Reshaping an antibody against a Providencia helix-turn-helix protein

The starting design is an antibody Fv whose heavy chain (HC) and light chain (LC) rest on neighboring patches of a helix-turn-helix protein from Providencia. All structures and binding effects described here are a computer model's estimates, not measurements.

Target: MTLGNRVKQRRKLLGYTQYVLAKQIGLTQQAINRIESDAISRPRFILELAQVLECDPEWLLKGPLVLTKD

Starting design: VH: QVQLQQSGPELEKPGASVKISCKASGYTFTNYNVNWVKQSHGKSLEWIGLILTYIGRASYNQKFRGKATLTVDKSSSTAYMDLLSLTSEDSAVYFCARIRGPSTALAYWGSGTPVTVSS VL: DIELTQSPAIMSASPGEKVTMTCSASSSVNYIHWYQQKSGTSPKRWIYDTSNLASGVPGRFSGSGSGNSYSLTISSVEAEDDATYYCQQKYYGLMTFGSGTKVEIK

Modelled complex:
């Protein structure tokens, strides 16, 4: 499961469109679409994304291998 | 270990304001939002909102817009909530809380700050 | 806004009884989280993402449900289960809690 898949999955879980997600962090809908399609690696905005997506930034970046304890 | 240390009990008069603090330790403060939850005595939990600790922007339950103001001080790893124009309906215990892992469930809670608004 | 209605508001049980409480959502949701709160303490995350037990939660607890209807079951209650249980969801930027089910163990 890729970073783009986790972003898309979490966005949908929270009920956000790409447009609404983008607006909350000052990005365009196109930028979110590129992130979700794995067209770019996005380290500049990973903390902002994790905050709006209300998840752990290490989980968002690296997936489940990181989050096994407190 | 993750800890959210809240400021102590407040006793205030109607019309006053109060500022509650939530000091985080044991984790990188800017990696996680801080949520605020109200619990009136004998009543359910109400979500007030959250502060995006990295961005510094708050998101509010519409019910609490104009009542609560959420801020952060990144340098001290502390979140704040200001309650304005207090009435007896604001008497409650106020919690800060954050998630753990990929779940949206609130895993870490402060011990709560009781606020009493007397006539 | 998605309203969560918990039932019953209060229940009594004797040790060893099976108890079930419900959380009904006004619109379909993807998850329900449950919290246990004992008097004078902070809520504790109890069951997350509908059916996952938080660390340290006894195996007698289970959560289930989908759509509009969710439940928390204690297969055989013990005295330490005396508490109030709250359900919670978040969707489209708004978090809401149920009104709680108070379980009193006799």
């Amino acid at each position: 499961m890729t970073l783009g898949n986790r972003v898309k999955q979490r966005r949908k879980l929270l009920g956000y469109t790409q447009y609404v997600l983008a607006k909350q962090i000052g990005l365009t809908q196109q930028a979110i679409n590129r992130i979700e399609s794995d067209a770019i690696s996005r380290p500049r905005f990973i903390l902002e994304l994790a905050q709006v997506l209300e998840c752990d930034p290490e989980w968002l970046l690296k997936g489940p291998l990181v989050l096994t304890k407190d | 270990q993750v800890q959210l240390q809240q400021s102590g009990p407040e006793l205030e008069k109607p019309g006053a304001s109060v500022k509650i603090s939530c000091k985080a330790s044991g984790y990188t403060f800017t990696n996680y939002n801080v949520n605020w939850v109200k619990q009136s005595h004998g009543k359910s939990l109400e979500w007030i909102g959250l502060i995006l600790t990295y961005i510094g922007r708050a998101s509010y339950n519409q019910k609490f817009r104009g009542k609560a103001t959420l801020t952060v001080d990144k340098s001290s790893s502390t979140a704040y909530m200001d309650l304005l124009s207090l009435t007896s309906e604001d008497s409650a215990v106020y919690f800060c809380a954050r998630i753990r892992g990929p779940s949206t469930a609130l895993a870490y809670w402060g011990s709560g700050t009781p606020v009493t608004v007397s006539s | 806004d998605i309203e969560l209605t918990q039932s019953p508001a209060i229940m009594s049980a004797s040790p060893g009884e099976k108890v079930t409480m419900t959380c009904s959502a006004s619109s379909s949701v993807n998850y329900i989280h449950w919290y246990q709160q004992k008097s004078g303490t902070s809520p504790k995350r109890w069951i997350y993402d509908t059916s996952n037990l938080a660390s340290g939660v006894p195996g007698r607890f289970s959560g289930s449900g989908s759509g509009n209807s969710y439940s928390l079951t204690i297969s055989s209650v013990e005295a330490e289960d005396d508490a109030t249980y709250y359900c919670q969801q978040k969707y489209y930027g708004l978090m809401t809690f149920g009104s709680g089910t108070k379980v009193e163990i006799k």

Numbering runs sequentially along each chain rather than by an antibody scheme, and antibody residues carry an HC or LC label. The first two HC loops surround target Gln51 with hydrogen bonds, while the third reaches target Arg10, Trp59 and the terminal Asp70. The LC covers target Leu13 through Tyr16, and LC Lys90 forms a salt bridge with target Glu54. This design is the current lead until a mutant beats it.

Predicted binding after LC N30D remains comparable. LC Asn30, in the first loop, rests against target Leu13, which the aspartate only grazes. That contact appears dispensable, but the replacement brings no gain and is not kept.

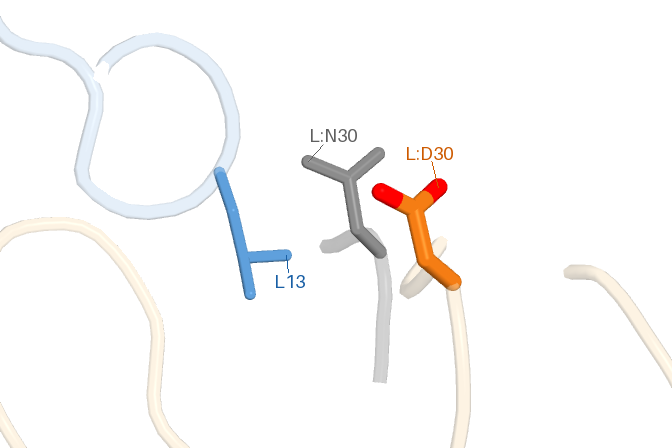
LC N30D beside target Leu13, with the old side chain gray, the new one orange and the target blue. Only one of the repeated predictions is pictured each time, with dashes for its possible hydrogen bonds; some don't hold up in repeat predictions, and the text doesn't count them.

In the LC K90S mutant, the modelled interaction is greatly weakened. The third-loop lysine lies against target Glu54 and pairs with its charge, whereas with serine no reliable bound arrangement emerges. A short, neutral side chain presumably cannot stand in for that salt bridge.

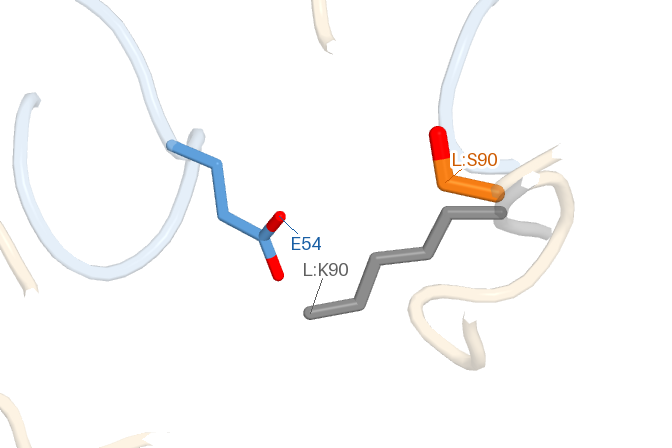
LC K90S with target Glu54.

Relative to the current lead, HC G101R with LC Y31Q and Y91L is predicted to favor complex formation. Where glycine hardly reaches the target, HC Arg101 in the third loop hydrogen-bonds to the backbone of target Cys55 and forms a salt bridge with Asp56. LC Gln31 lets go of target Leu13, and LC Leu91 keeps Leu14 but not Gly15. Filling the space beside Asp56 may help, though the three effects cannot be separated. All three replacements carry forward.

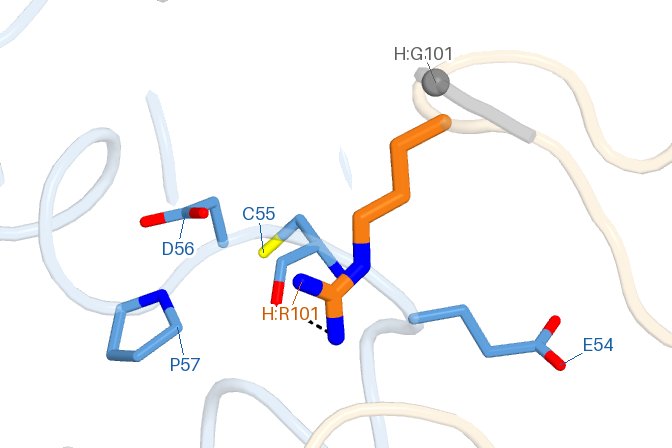
HC G101R near target Cys55 and Asp56, with the old binder overlaid on the new pose.

The binder bearing HC Y54L, I99L and R101K plus LC Y92H is expected to stick about as well as the current lead. HC Leu54 still covers target Leu47 and Glu48, and HC Leu99 still meets target Glu54. HC Lys101 loses the salt bridge to target Asp56, while LC His92 adds a hydrogen bond to the backbone of target Gly15. Gains and losses may cancel, and the lead stands.

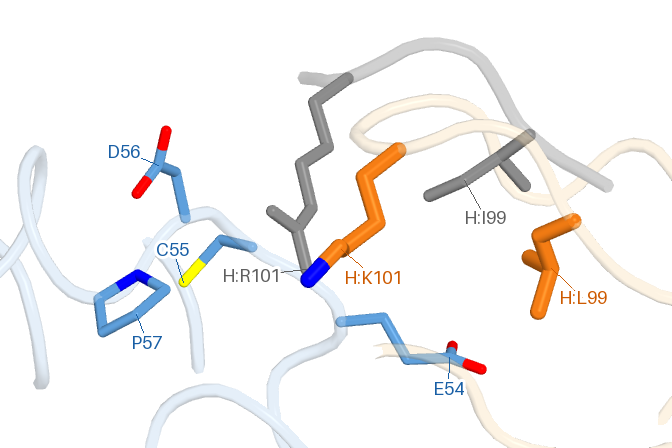
HC R101K and I99L beside target Glu54, Cys55 and Asp56.

Computed binding improves after HC I55M, which joins the lead. In the second loop, both side chains lie against target Glu48, and the backbone bonds to target Gln51 either way. HC Asn33 gains a hydrogen bond to Gln51, so the flexible, unbranched methionine may let its neighbors settle better. Its own contacts do not explain the gain.

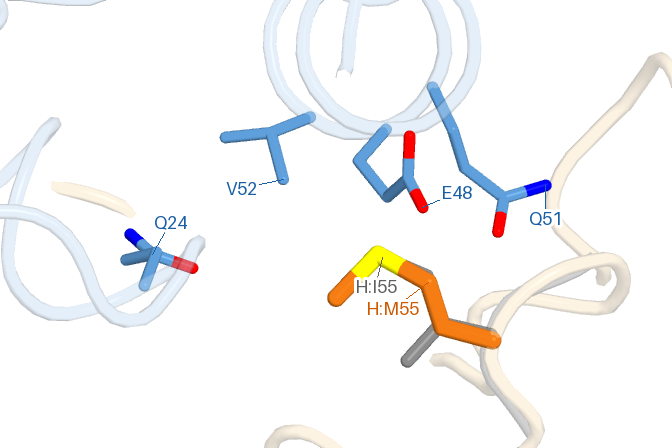
HC I55M among target Gln24, Glu48, Gln51 and Val52.

In the mutant combining HC R100K with LC N30T and G93A, the predicted interaction is much weaker. HC Lys100 gains a salt bridge to target Asp70, but HC Tyr32 loses its hydrogen bond there. LC Thr30 drops the asparagine's bond to the backbone of target Leu13, and LC Ala93 presses on target Tyr16. Losing a flexible glycine could strain the third LC loop, although no single cause is isolated.

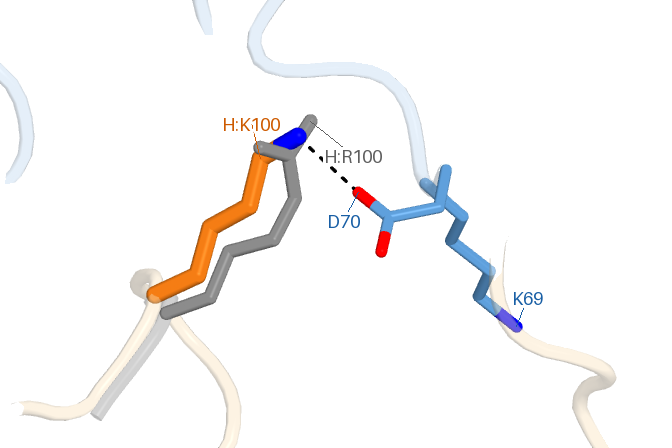
HC R100K near target Lys69 and Asp70.

Compared with the current lead, HC Y32K, I99R and P102L with LC L91K seem to leave modelled complex formation unaffected. HC Lys32 forms salt bridges with target Asp56 and Asp70, and HC Arg99 with target Glu54 and Asp56. HC Leu102 adds packing against target Trp59. Meanwhile, HC Arg101 shifts toward target Asp70, and LC Lys91 trades target Leu14 for Gly15. The extra charge pairs yield no net benefit, perhaps because they displace existing contacts, and none of the replacements is kept.

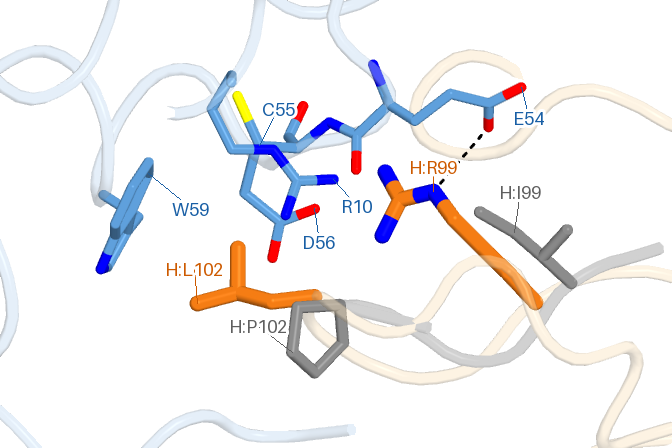
HC I99R and P102L with target Arg10, Glu54, Asp56 and Trp59.

The binder bearing LC L91I is predicted to stick less well than the current lead. Leucine nestles against target Leu14, which isoleucine merely brushes. The two are equal in size and similarly hydrophobic, so the position of the branch probably matters.

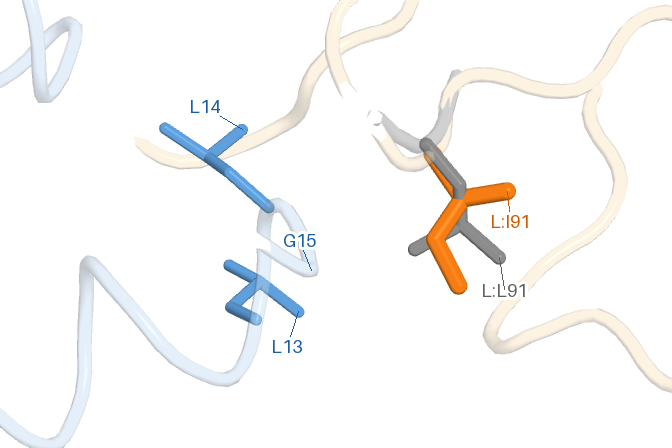
LC L91I beside target Leu13, Leu14 and Gly15.

After HC Y32R, R57L, R100K and R101S, predicted binding stays comparable, leaving the lead unchanged. HC Ser101 gives up target Cys55 and Asp56, and HC Leu57 loses the bond to the backbone of target Gln24. HC Arg32 may compensate through salt bridges to target Asp56 and Asp70. HC Lys100 still touches Asp70, so lysine is tolerable there in this company.

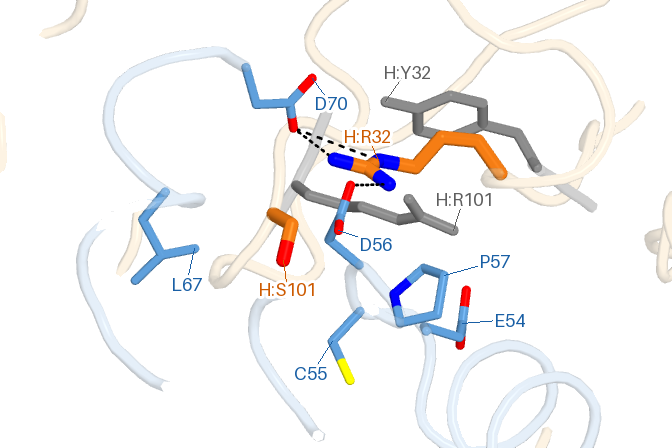
HC R101S and Y32R near target Cys55, Asp56 and Asp70.

With HC Y54N, R101F and Y108E plus LC L91A, the computed interaction is sharply weakened. HC Phe101 finds packing against target Arg10 and Trp59 but loses the arginine's hydrogen bonds. HC Asn54 no longer covers target Leu47 and Glu48, LC Ala91 scarcely reaches target Leu14, and HC Glu108 makes no lasting contact. Shrinking two hydrophobic side chains plausibly contributes to the loss.

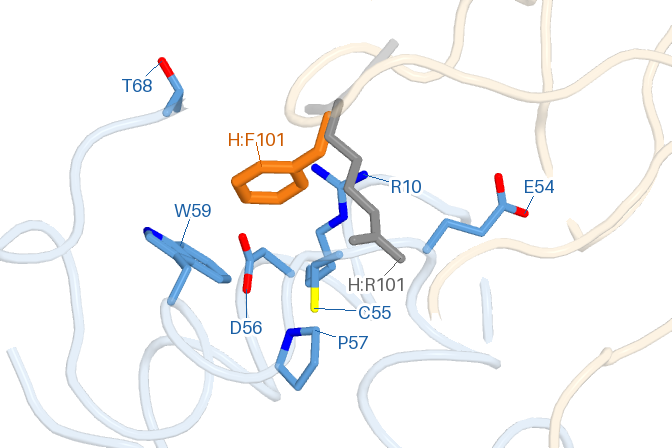
HC R101F among target Arg10, Cys55, Asp56 and Trp59.

Relative to the current lead, LC K90H is predicted to strongly disfavor complex formation. The salt bridge to target Glu54 disappears, and histidine only skims target Leu13 and Leu14. Like serine, it is shorter than lysine and largely uncharged, which strengthens the case that this charge pair is an anchor.

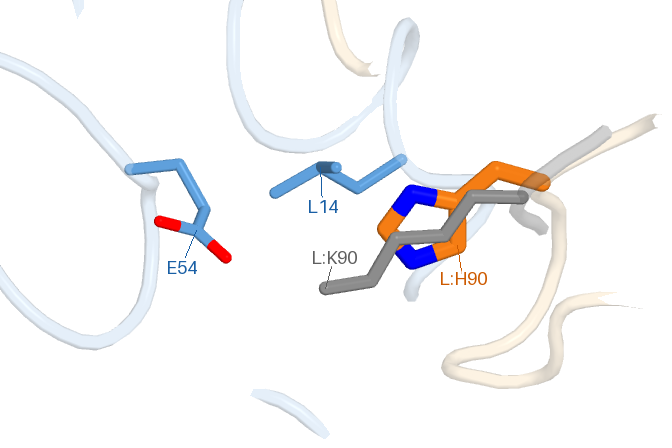
LC K90H with target Leu14 and Glu54.

The binder carrying HC Y32L, N33W and P102K is expected to stick far worse than the current lead. HC Trp33 replaces the asparagine's hydrogen bonds to target Gln51 and Glu54 with simple packing, and HC Leu32 cannot hydrogen-bond to target Asp70 as tyrosine does. HC Lys102 gains contacts with target Trp59, Thr68 and Asp70, apparently too little to make up for the lost polar network.

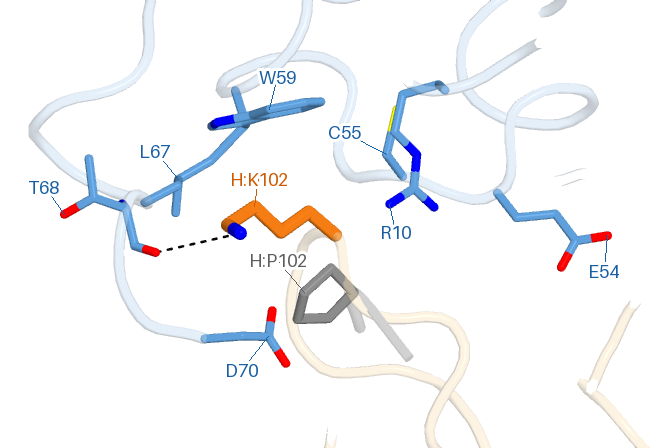
HC P102K near target Arg10, Trp59, Thr68 and Asp70.

Modelled binding after HC N33R, T53N and R57Q with LC Y92M deteriorates steeply. HC Arg33 gains a salt bridge to target Glu54, but neither it nor HC Asn53 retains a hydrogen bond to the side chain of target Gln51. HC Gln57 slips away from target Gln24, while LC Met92 preserves the tyrosine's contacts. A looser hold on Gln51 is again a plausible cause.

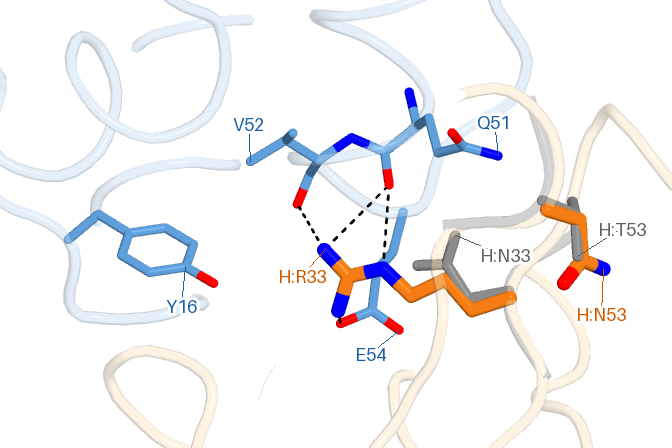
HC N33R and T53N beside target Gln51, Val52 and Glu54.

In the mutant with HC L52K, R101Q and P102M plus LC Y92K, the predicted interaction is strengthened. HC Gln101 exchanges the arginine's hydrogen bonds to target Cys55 and Asp70 for bonds to Thr68 and the Asp56 backbone. HC Met102 keeps proline's backbone bond to target Arg10 and adds hydrophobic contact with Trp59 and Leu67. HC Lys52 extends from target Gln51 to Val52, and LC Lys92 keeps the backbone bond to target Leu14. A closer fit of the third HC loop may explain the gain, but the credit belongs to the group, and all four carry forward.

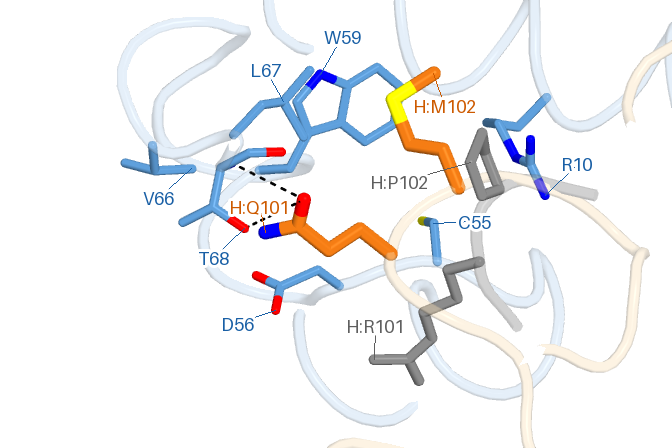
HC R101Q and P102M with target Arg10, Asp56, Trp59, Leu67 and Thr68.

Against the current lead, LC S55Y seems to leave computed complex formation unchanged and is not kept. In the second LC loop, serine and tyrosine both touch target Asp70 and bond to it through their backbone, so the ring appears to add little.

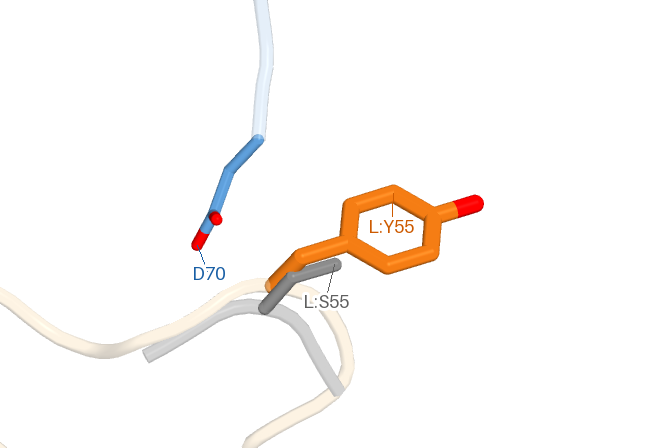
LC S55Y beside target Asp70.

The best design overall carries HC L52K, I55M, G101Q and P102M with LC Y31Q, Y91L and Y92K. It is predicted to bind far better than the starting design, with a confidently modelled interface.

Final design: VH: QVQLQQSGPELEKPGASVKISCKASGYTFTNYNVNWVKQSHGKSLEWIGLIKTYMGRASYNQKFRGKATLTVDKSSSTAYMDLLSLTSEDSAVYFCARIRQMSTALAYWGSGTPVTVSS VL: DIELTQSPAIMSASPGEKVTMTCSASSSVNQIHWYQQKSGTSPKRWIYDTSNLASGVPGRFSGSGSGNSYSLTISSVEAEDDATYYCQQKLKGLMTFGSGTKVEIK

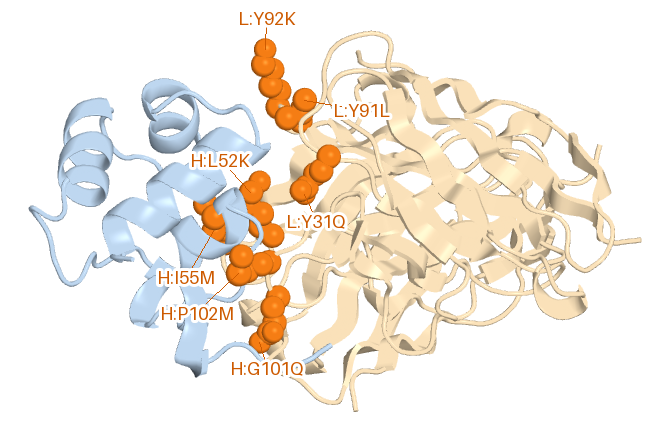
The whole final complex, with the target pale blue, the binder pale orange and side chains that differ from the start as orange spheres.

The predictions favor a binder with two polar anchors. One is the long, positive LC Lys90 facing target Glu54. The other is a hydrogen-bond network around target Gln51, supplied by the small polar HC Asn33 and Thr53 and nearby backbone, though the evidence for it comes from combined replacements. Single replacements favor methionine over isoleucine at HC 55, beside target Glu48, and leucine over isoleucine at LC 91, against target Leu14. The best combination also places a hydrogen-bonding glutamine at HC 101, near target Asp56 and Thr68, and a hydrophobic methionine at HC 102, against Trp59 and Leu67. LC 92 bonds through its backbone and appears permissive.

The changes to avoid are removing the charge at LC 90 and, more tentatively, putting bulky residues at HC 33 or small ones at HC 54 and LC 91. Extra salt bridges to the target's acidic residues are no dependable route to better predicted binding, especially when they come at the expense of existing hydrogen bonds.